# Designing a minibinder against a TerB family protein

The target was a TerB family tellurite resistance protein from a Pseudomonadales bacterium, possibly a single domain of it. Its site was largely helical, with aromatic and aliphatic side chains near the N-terminus and charged residues around them.

Target sequence: MDFEQFFNIYIKPRSSGQLNRDGIEFRYTAASILIACSKADLDEHPEELKMIRQILADTFGVPDGVSDRLLEVGETASDDEYLKQITTFVNNQFSHEDKQFLLEKLWMVALADNKIDKLEEDFIRQVAEKINLGSMDIISARSAAENQFR

The starting binder had 82 residues and three helices: SKKEEMDKFLEKLKEQVKEFVEDDSISDEEVEKRFHEKMNELIDFLTKMGVAPESDLMSIYLLDLFIVFQKLKKEREKRKAQ

Structure prediction before any mutation:
């Protein structure tokens, strides 16, 4: 059973049947990709996990107890094969607009320290490619994220 | 606390899933069937604890068990390929 099958059997029937940005599938997907981004620089960064938790709470409205569980699940699921399942799910189930919104949130994480790490930038560009977003989408998402900081 | 009871139950289910997924004498079909039974046990327990069926909390606990199953299944497939 892969992630899409799990979602269709256990998550989708319990939801309204529509993908929405407040749904657990969107929030889990964002958390998983954000955690994979933090591990791409080969270091464990408690500050990056704190930032991811803050984005989950502030942007997605995830209660603290749920955020703790999401981070634990994301930590155990951050291998390359699982990341492929997640990006495949995004590519199959997310609208173009939802993909751009996800990319915006990845840029917000990378920009939160007022400096973009080269590895984080490269990771974000790789994610965009895997979910079939182009250079215009990457530029627009980054601009949108920068506008959140004024 | 309620959270502690739910976490302990989840950890117990993870151990049970590990036992049957690591048992190579059990067919792949039976492994999948037993996993669905464990998912239903988790749903039933969390419902009795007052967790709403469509809640984020329900979905996160189910996801946690699924991720453990996925990792164990990957290791099982590696063993069968050798």
């Amino acid at each position: 059973m892969d992630f899409e099958q799990f979602f269709n059997i256990y998550i989708k029937p319990r939801s309204s049947g529509q993908l929405n940005r407040d749904g657990i599938e969107f929030r889990y997907t964002a958390a998983s990709i954000l955690i994979a981004c933090s591990k791409a620089d080969l270091d464990e960064h408690p500050e990056e996990l704190k930032m991811i938790r803050q984005i989950l709470a502030d942007t997605f409205g995830v209660p603290d107890g749920v955020s703790d569980r999401l981070l634990e699940v994301g930590e155990t699921a951050s291998d390359d094969e699982y990341l492929k399942q997640i990006t495949t799910f995004v590519n199959n189930q997310f609208s173009h607009e939802d993909k751009q919104f996800l990319l915006e949130k990845l840029w917000m994480v990378a920009l939160a320290d007022n400096k973009i790490d080269k590895l984080e930038e490269d990771f974000i560009r790789q994610v965009a490619e895997k979910i079939n977003l182009g250079s215009m989408d990457i530029i627009s998402a980054r601009s949108a994220a920068e506008n959140q900081f004024r | 606390s309620k959270k502690e009871e739910m976490d302990k139950f989840l950890e117990k289910l993870k151990e049970q899933v590990k036992e049957f997924v690591e048992d190579d004498s059990i067919s792949d079909e039976e492994v999948e069937k037993r996993f669905h039974e464990k998912m239903n046990e988790l749903i039933d327990f969390l419902t009795k604890m007052g967790v709403a069926p469509e809640s984020d909390l329900m979905s996160i606990y189910l996801l946690d068990l699924f991720i453990v199953f996925q990792k164990l299944k990957k290791e099982r497939e590696k063993r069968k390929a050798q």

Every structure and binding effect here was computed and would need confirming by experiment. Each step made several substitutions in the parent sequence, the best design up to that point, so individual effects could only be inferred.

## Helix 3 and the preceding loop

In the first step, P53F, L62S, D64E and K74N left the binder about as sticky as before, by prediction. E64 kept the salt bridge to target R69, though near the like-charged target E72. S62 still met target F6, F53 leaned on target R14, and N74 replaced a salt bridge to target D79 with a hydrogen bond. The parent sequence stayed.

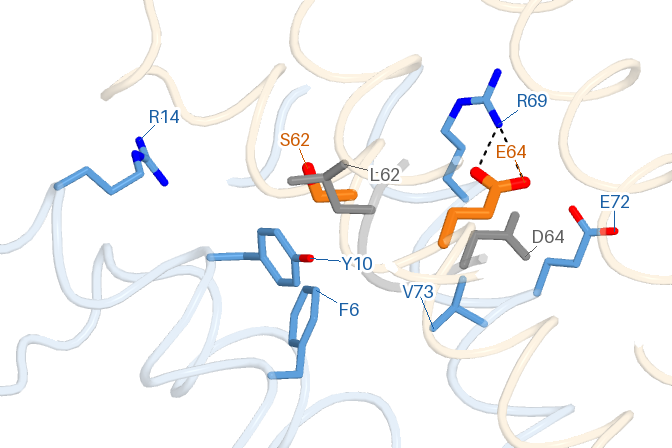
D64E and L62S near target F6, R69 and E72, with old side chains gray, new ones orange and target residues blue. The close-ups each come from a single predicted structure, whose polar contacts are dashed; the discussion ignores those that don't recur across predictions.

Against the parent sequence, Q16E, M58F and L63F were predicted to bind better. F63 kept the leucine's contacts with target F3, F6, Y28 and V73 and added target L70 and Y82, suggesting that the larger ring filled this hydrophobic patch more fully. F58 reached target R14, where methionine had no steady partner, while position 16 stayed off the interface. All three were carried forward.

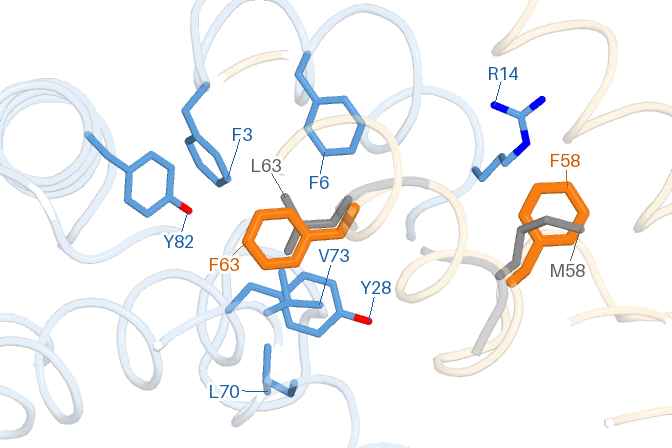
L63F and M58F with target F3, F6, R14, Y28 and L70.

Next came D56G, Y61F and I67L. The computed verdict was a large loss. Binder D56 had paired with target R27 and nestled against target I24, P63 and V66; glycine merely grazed I24. F61 lost the tyrosine's contact with target R69, and L67 shifted away from target T76, A77 and Y82.

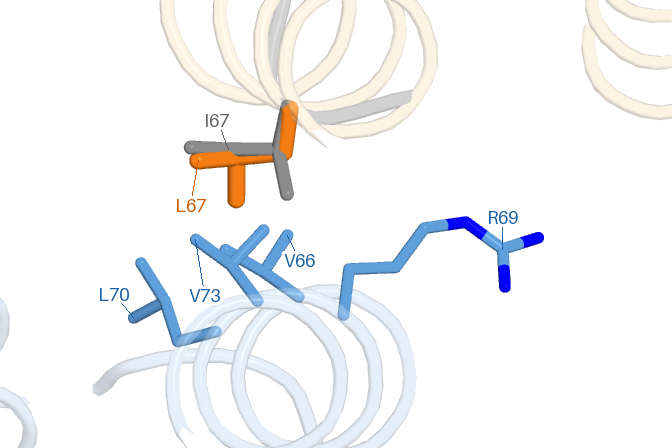
I67L with target R69, L70 and V73, the old binder laid onto the new pose.

Introducing D56N, I60V and D64V decreased predicted affinity. The salt bridges to target R27 and R69 both disappeared, and the shorter V60 no longer reached target Y28. Leaving two arginines without their acidic partners was a plausible cost.

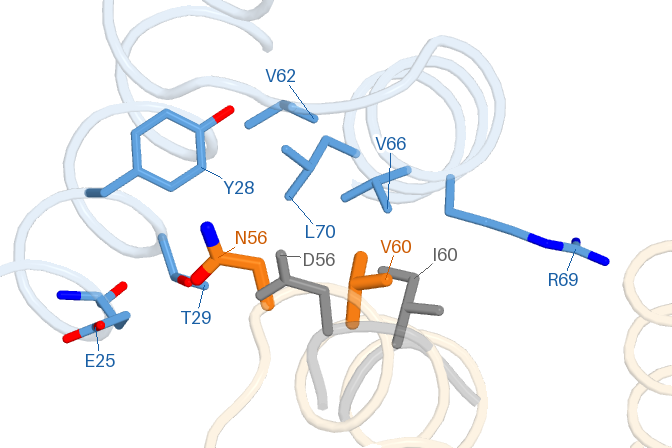
D56N and I60V with target Y28, V66, R69 and L70.

L10I, I43K and D56N made the modelled binder much less sticky. N56 retained only target I24, again giving up the R27 salt bridge. K43 still lay against target Y10 but lost target R14, perhaps because the two positive charges repelled. Binder position 10 remained peripheral.

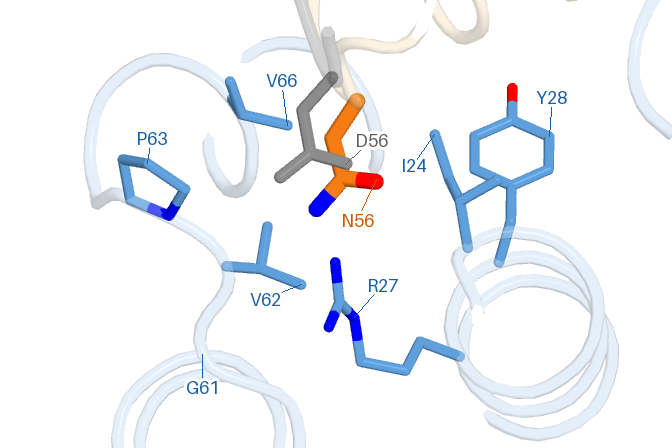
D56N with target I24, R27, Y28 and P63.

## The far end of helix 3

Compared with the parent sequence, E54D, V68P, Q70L and K73Q were predicted to bind far better. Binder L70 traded a hydrogen bond to target Q85 for packing on target T76, and Q73 hydrogen-bonded to the backbone of target M1, which lysine had only brushed. Binder D56 and S59 gained hydrogen bonds to target Y28, although binder D7 lost its bridge to target R69. D54 remained marginal and P68 made no steady contact; proline may have reshaped the helix, but no substitution was isolated. This became the parent sequence.

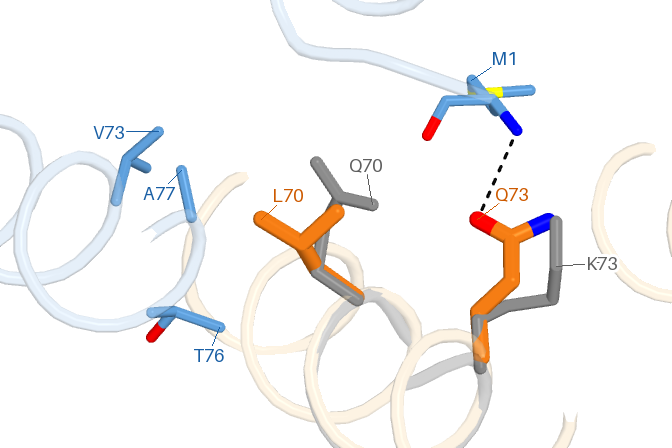
Q70L and K73Q with target M1 and T76, the old binder laid onto the new pose.

For P53V, D64F, F69M and L70E, the computed verdict was a heavy loss. The variant could not be placed reliably, so its contacts were unknown. It had removed the acid that paired with target R69 and put a charge where leucine had met target T76.

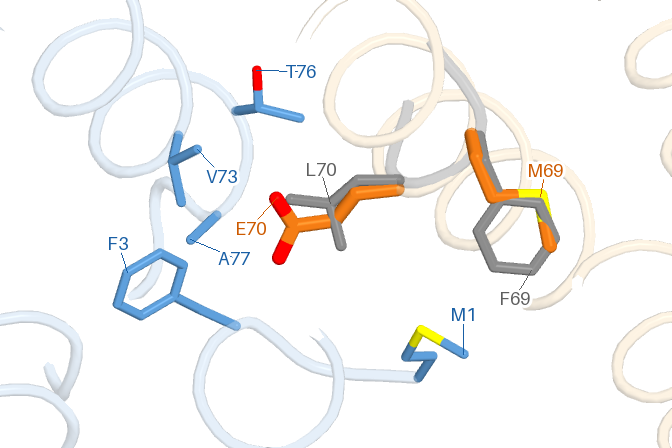
L70E and F69M near target M1 and T76, the variant laid onto the earlier design's pose.

## Helices 2 and 3 at the aromatic patch

Introducing E32W, P53T and L62P sharply decreased predicted affinity. W32 still touched target M1, and T53 kept the backbone hydrogen bond to target R14. P62 held target F6 but lost Y10. Serine had been tolerated here in an earlier background, so proline's disruption of the helix backbone seemed a likelier cause than its small size.

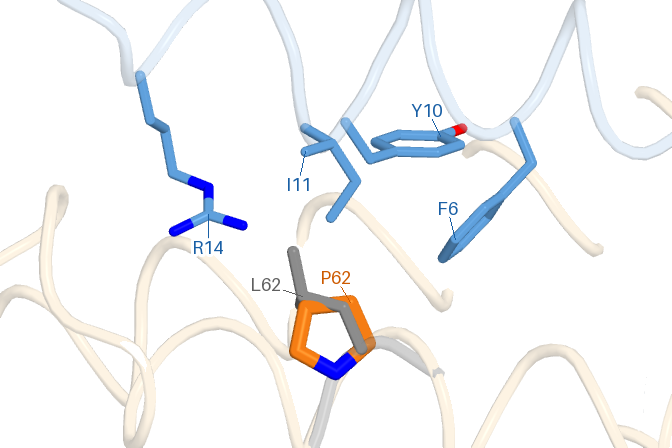
L62P with target F6, Y10 and R14.

M39Y, I67L and K71R left the binder far less sticky in the prediction. Y39 kept methionine's partners, target F6 and Y10. L67 lost target R69 and E72 while picking up Y82, and R71 exchanged the salt bridge with target E72 for a hydrogen bond to the target T76 backbone. Both variants containing I67L had fared badly, hinting that isoleucine's shape mattered.

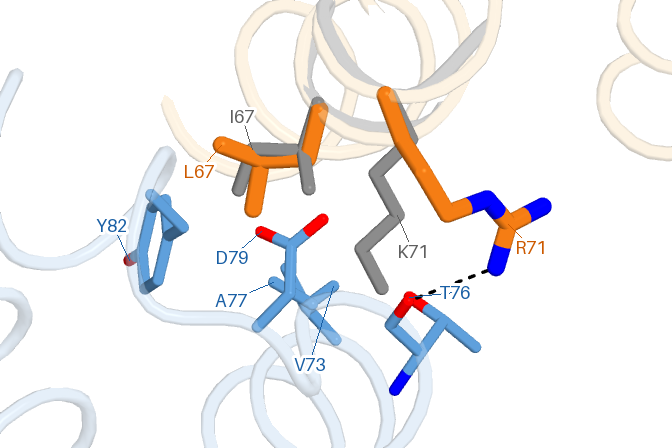
I67L and K71R with target V73, T76 and Y82, the old binder laid onto the new pose.

Relative to the parent sequence, E32F, I43V, F63Q and D64N were expected to bind much worse. No dependable pose emerged. Glutamine replaced the ring that had sat among target F3, F6, Y28 and L70, and asparagine removed the charge facing target R69; either could have undermined the interface.

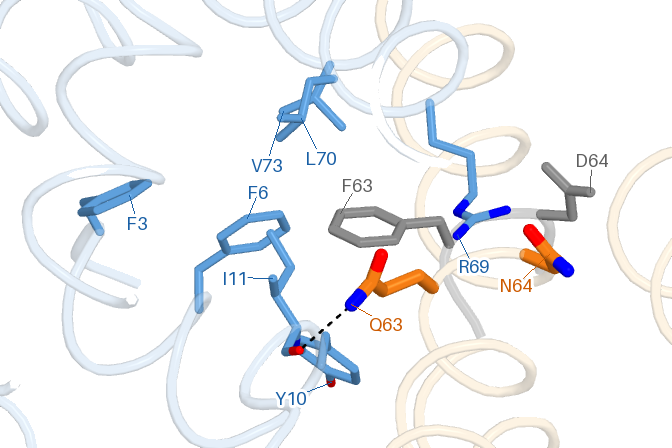
F63Q and D64N with target F3, F6, R69 and L70.

The next step tried I43Q, F58S, F66E and L70I. The predicted verdict was a large loss. Binder F66 had spanned target M1, D2, F3, F6 and V73, whereas glutamate, poorly suited to that mostly nonpolar surface, kept only M1. S58 lost target R14 and Q43 scarcely reached target Y10, while I70 still met target T76.

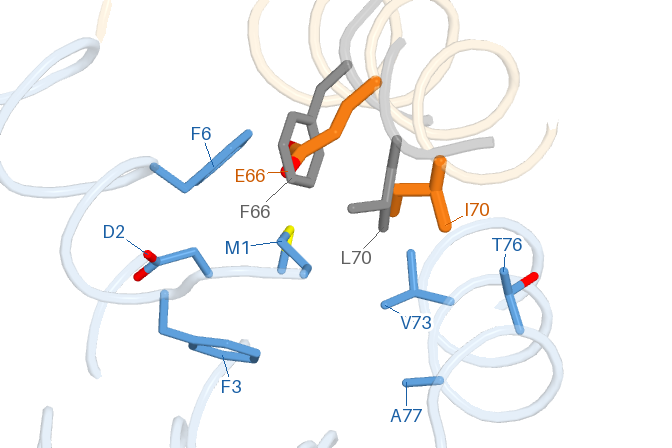
F66E and L70I with target M1, F3, F6 and T76.

Introducing F35M, D56N and F66I greatly reduced computed affinity. M35 let go of target M1, and I66 covered only target M1 and F6. N56 preserved the hydrogen bond to target Y28 and the nearby packing, but not the salt bridge to target R27, consistent with a need for charge there.

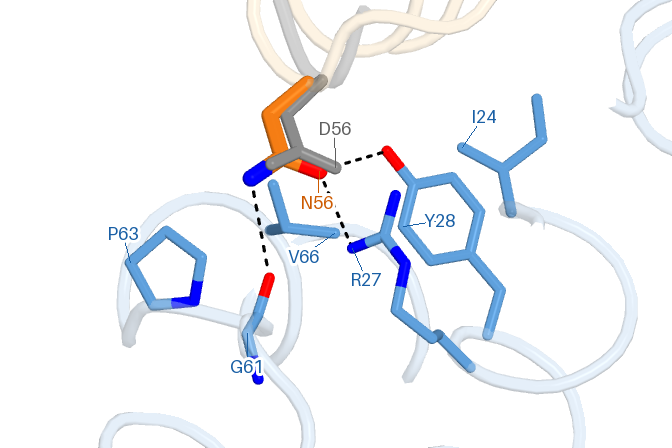
D56N with target R27, Y28, P63 and V66.

M39H, D56S and F66Y rendered the modelled binder far less sticky. H39 moved from target Y10 toward M1, and binder H36 lost its hold on that tyrosine too. S56 lacked the bridge to target R27. Y66 kept target M1, F6 and V73 and added a hydrogen bond to the M1 backbone.

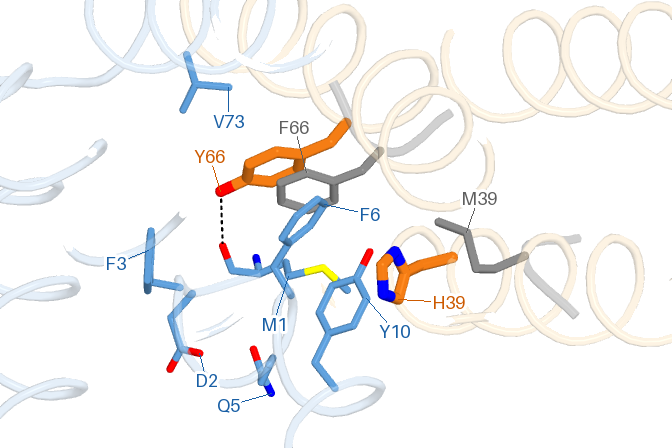
F66Y and M39H with target M1, F6, Y10 and V73.

Against the parent sequence, L62I, F66Y and L70V were predicted to bind about equally well. Y66 retained most of phenylalanine's packing and hydrogen-bonded to the backbone of target M1 and F3. I62 lost target Y10, and V70 still touched target T76. Tyrosine was thus tolerable at 66, pointing to M39H or D56S in the previous step. The parent sequence was kept.

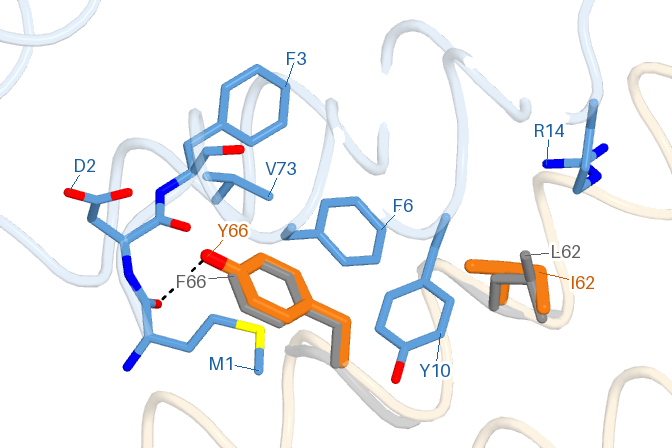
F66Y and L62I with target M1, F3, F6 and Y10.

For F58M, F63Y and L70K, the computed verdict was a steep loss. M58 gave up target R14. Y63 lost target F3 but gained I11 and V73, and its hydroxyl may have been awkward in such nonpolar surroundings. K70 kept target T76 and hydrogen-bonded to the target M1 backbone, so the contacts only partly explained the drop.

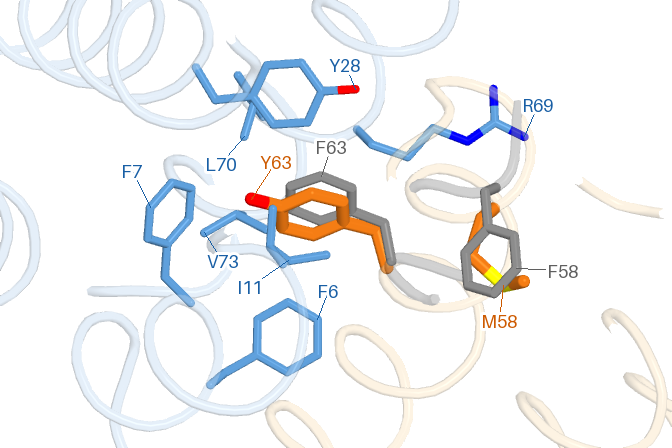
F63Y and F58M with target F6, I11, Y28 and L70.

## Around the target's N-terminus and T76

Introducing H36N, F66L and F69I strongly decreased predicted affinity. N36 lost histidine's packing and hydrogen bond with target Y10, L66 kept only target F6, and I69 lost a faint contact with target M1. Like isoleucine, leucine seemed unable to cover the surface that a ring at 66 did.

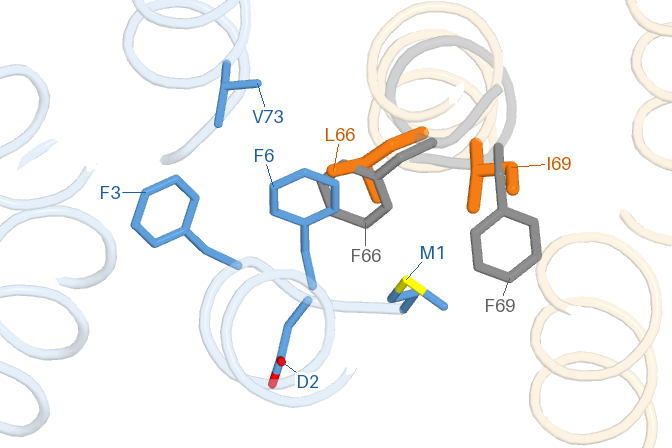
F66L and F69I with target M1, F3, F6 and V73.

E32A, F69H and K71L made the binder much less sticky by prediction. A32 no longer reached target M1, which H69, like phenylalanine, only skimmed. L71 could not form lysine's salt bridge to target E72 and hardly met target T76. Farther away, binder S59 lost its hydrogen bond to target Y28.

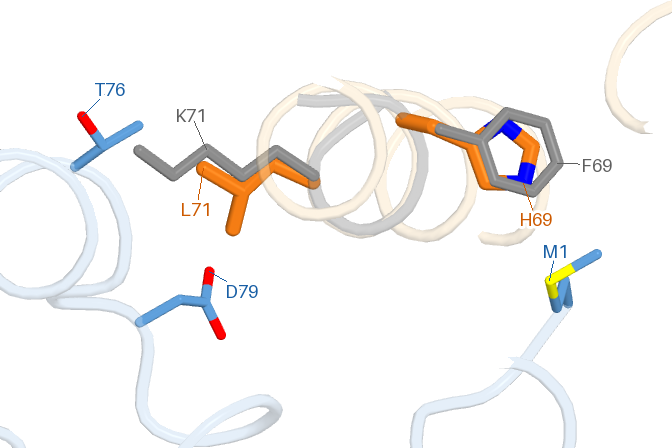
K71L and F69H with target M1 and T76, the old binder laid onto the new pose.

Versus the parent sequence, F58G, I67K, F69W and K71R were predicted to bind far worse. The pose shifted, with K67 hydrogen-bonding to target Y28 while binder D56 and S59 lost their bonds to it. G58 lost target R14 and R71 lost target E72. A new hydrogen bond from W69 to the target M1 backbone apparently did not compensate.

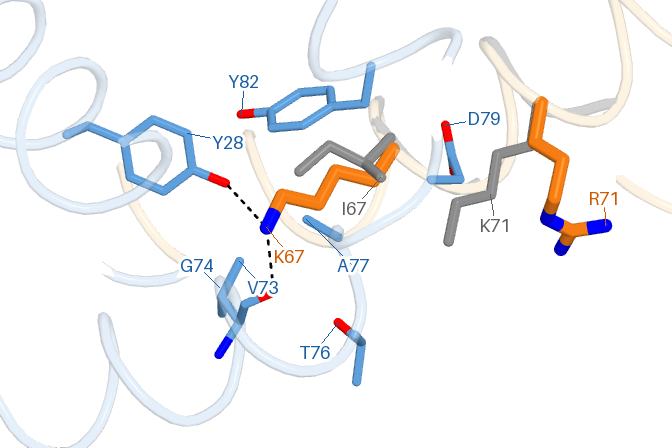
I67K and K71R with target Y28, V73 and D79, the old binder laid onto the new pose.

## The interface as a whole

The best design came from the sixth step and carried Q16E, E54D, M58F, L63F, V68P, Q70L and K73Q. It was predicted to bind far better than the start, with a confidently modelled interface.

Final sequence: SKKEEMDKFLEKLKEEVKEFVEDDSISDEEVEKRFHEKMNELIDFLTKMGVAPDSDLFSIYLFDLFIPFLKLQKEREKRKAQ

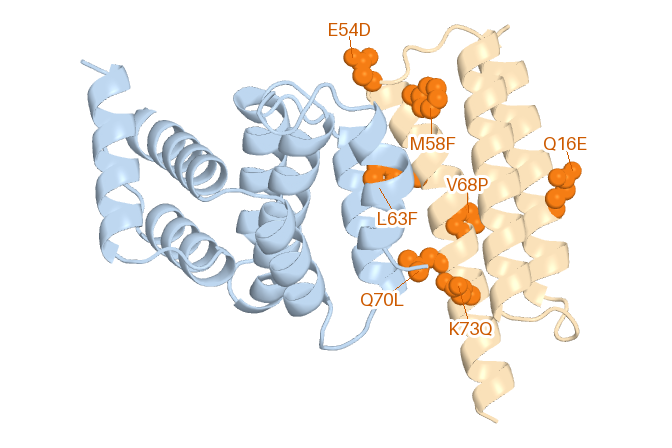
The final complex, with the target pale blue, the binder pale orange and side chains that differ from the start as orange spheres.

The predictions favored an aromatic centre on helix 3: phenylalanine at binder position 63, and phenylalanine or tyrosine at 66, covering target F3, F6 and their neighbours. Around it, they favored F58 against target R14, isoleucine at 67 against target V73, and leucine or valine at 70 against target T76. From helix 2, F35, H36, M39 and I43 covered target M1, F6 and Y10.

At the rim, they favored complementary charges, with binder D56 facing target R27, an acid at 64 facing target R69, and K71 facing target E72. Binder S59 and Q73 supplied hydrogen bonds to target Y28 and the M1 backbone. With the caution that substitutions always came in groups, the predictions argued against neutralizing those charges, removing the rings at 58, 63 or 66, adding polarity at 63, charging position 70, or placing proline at 62.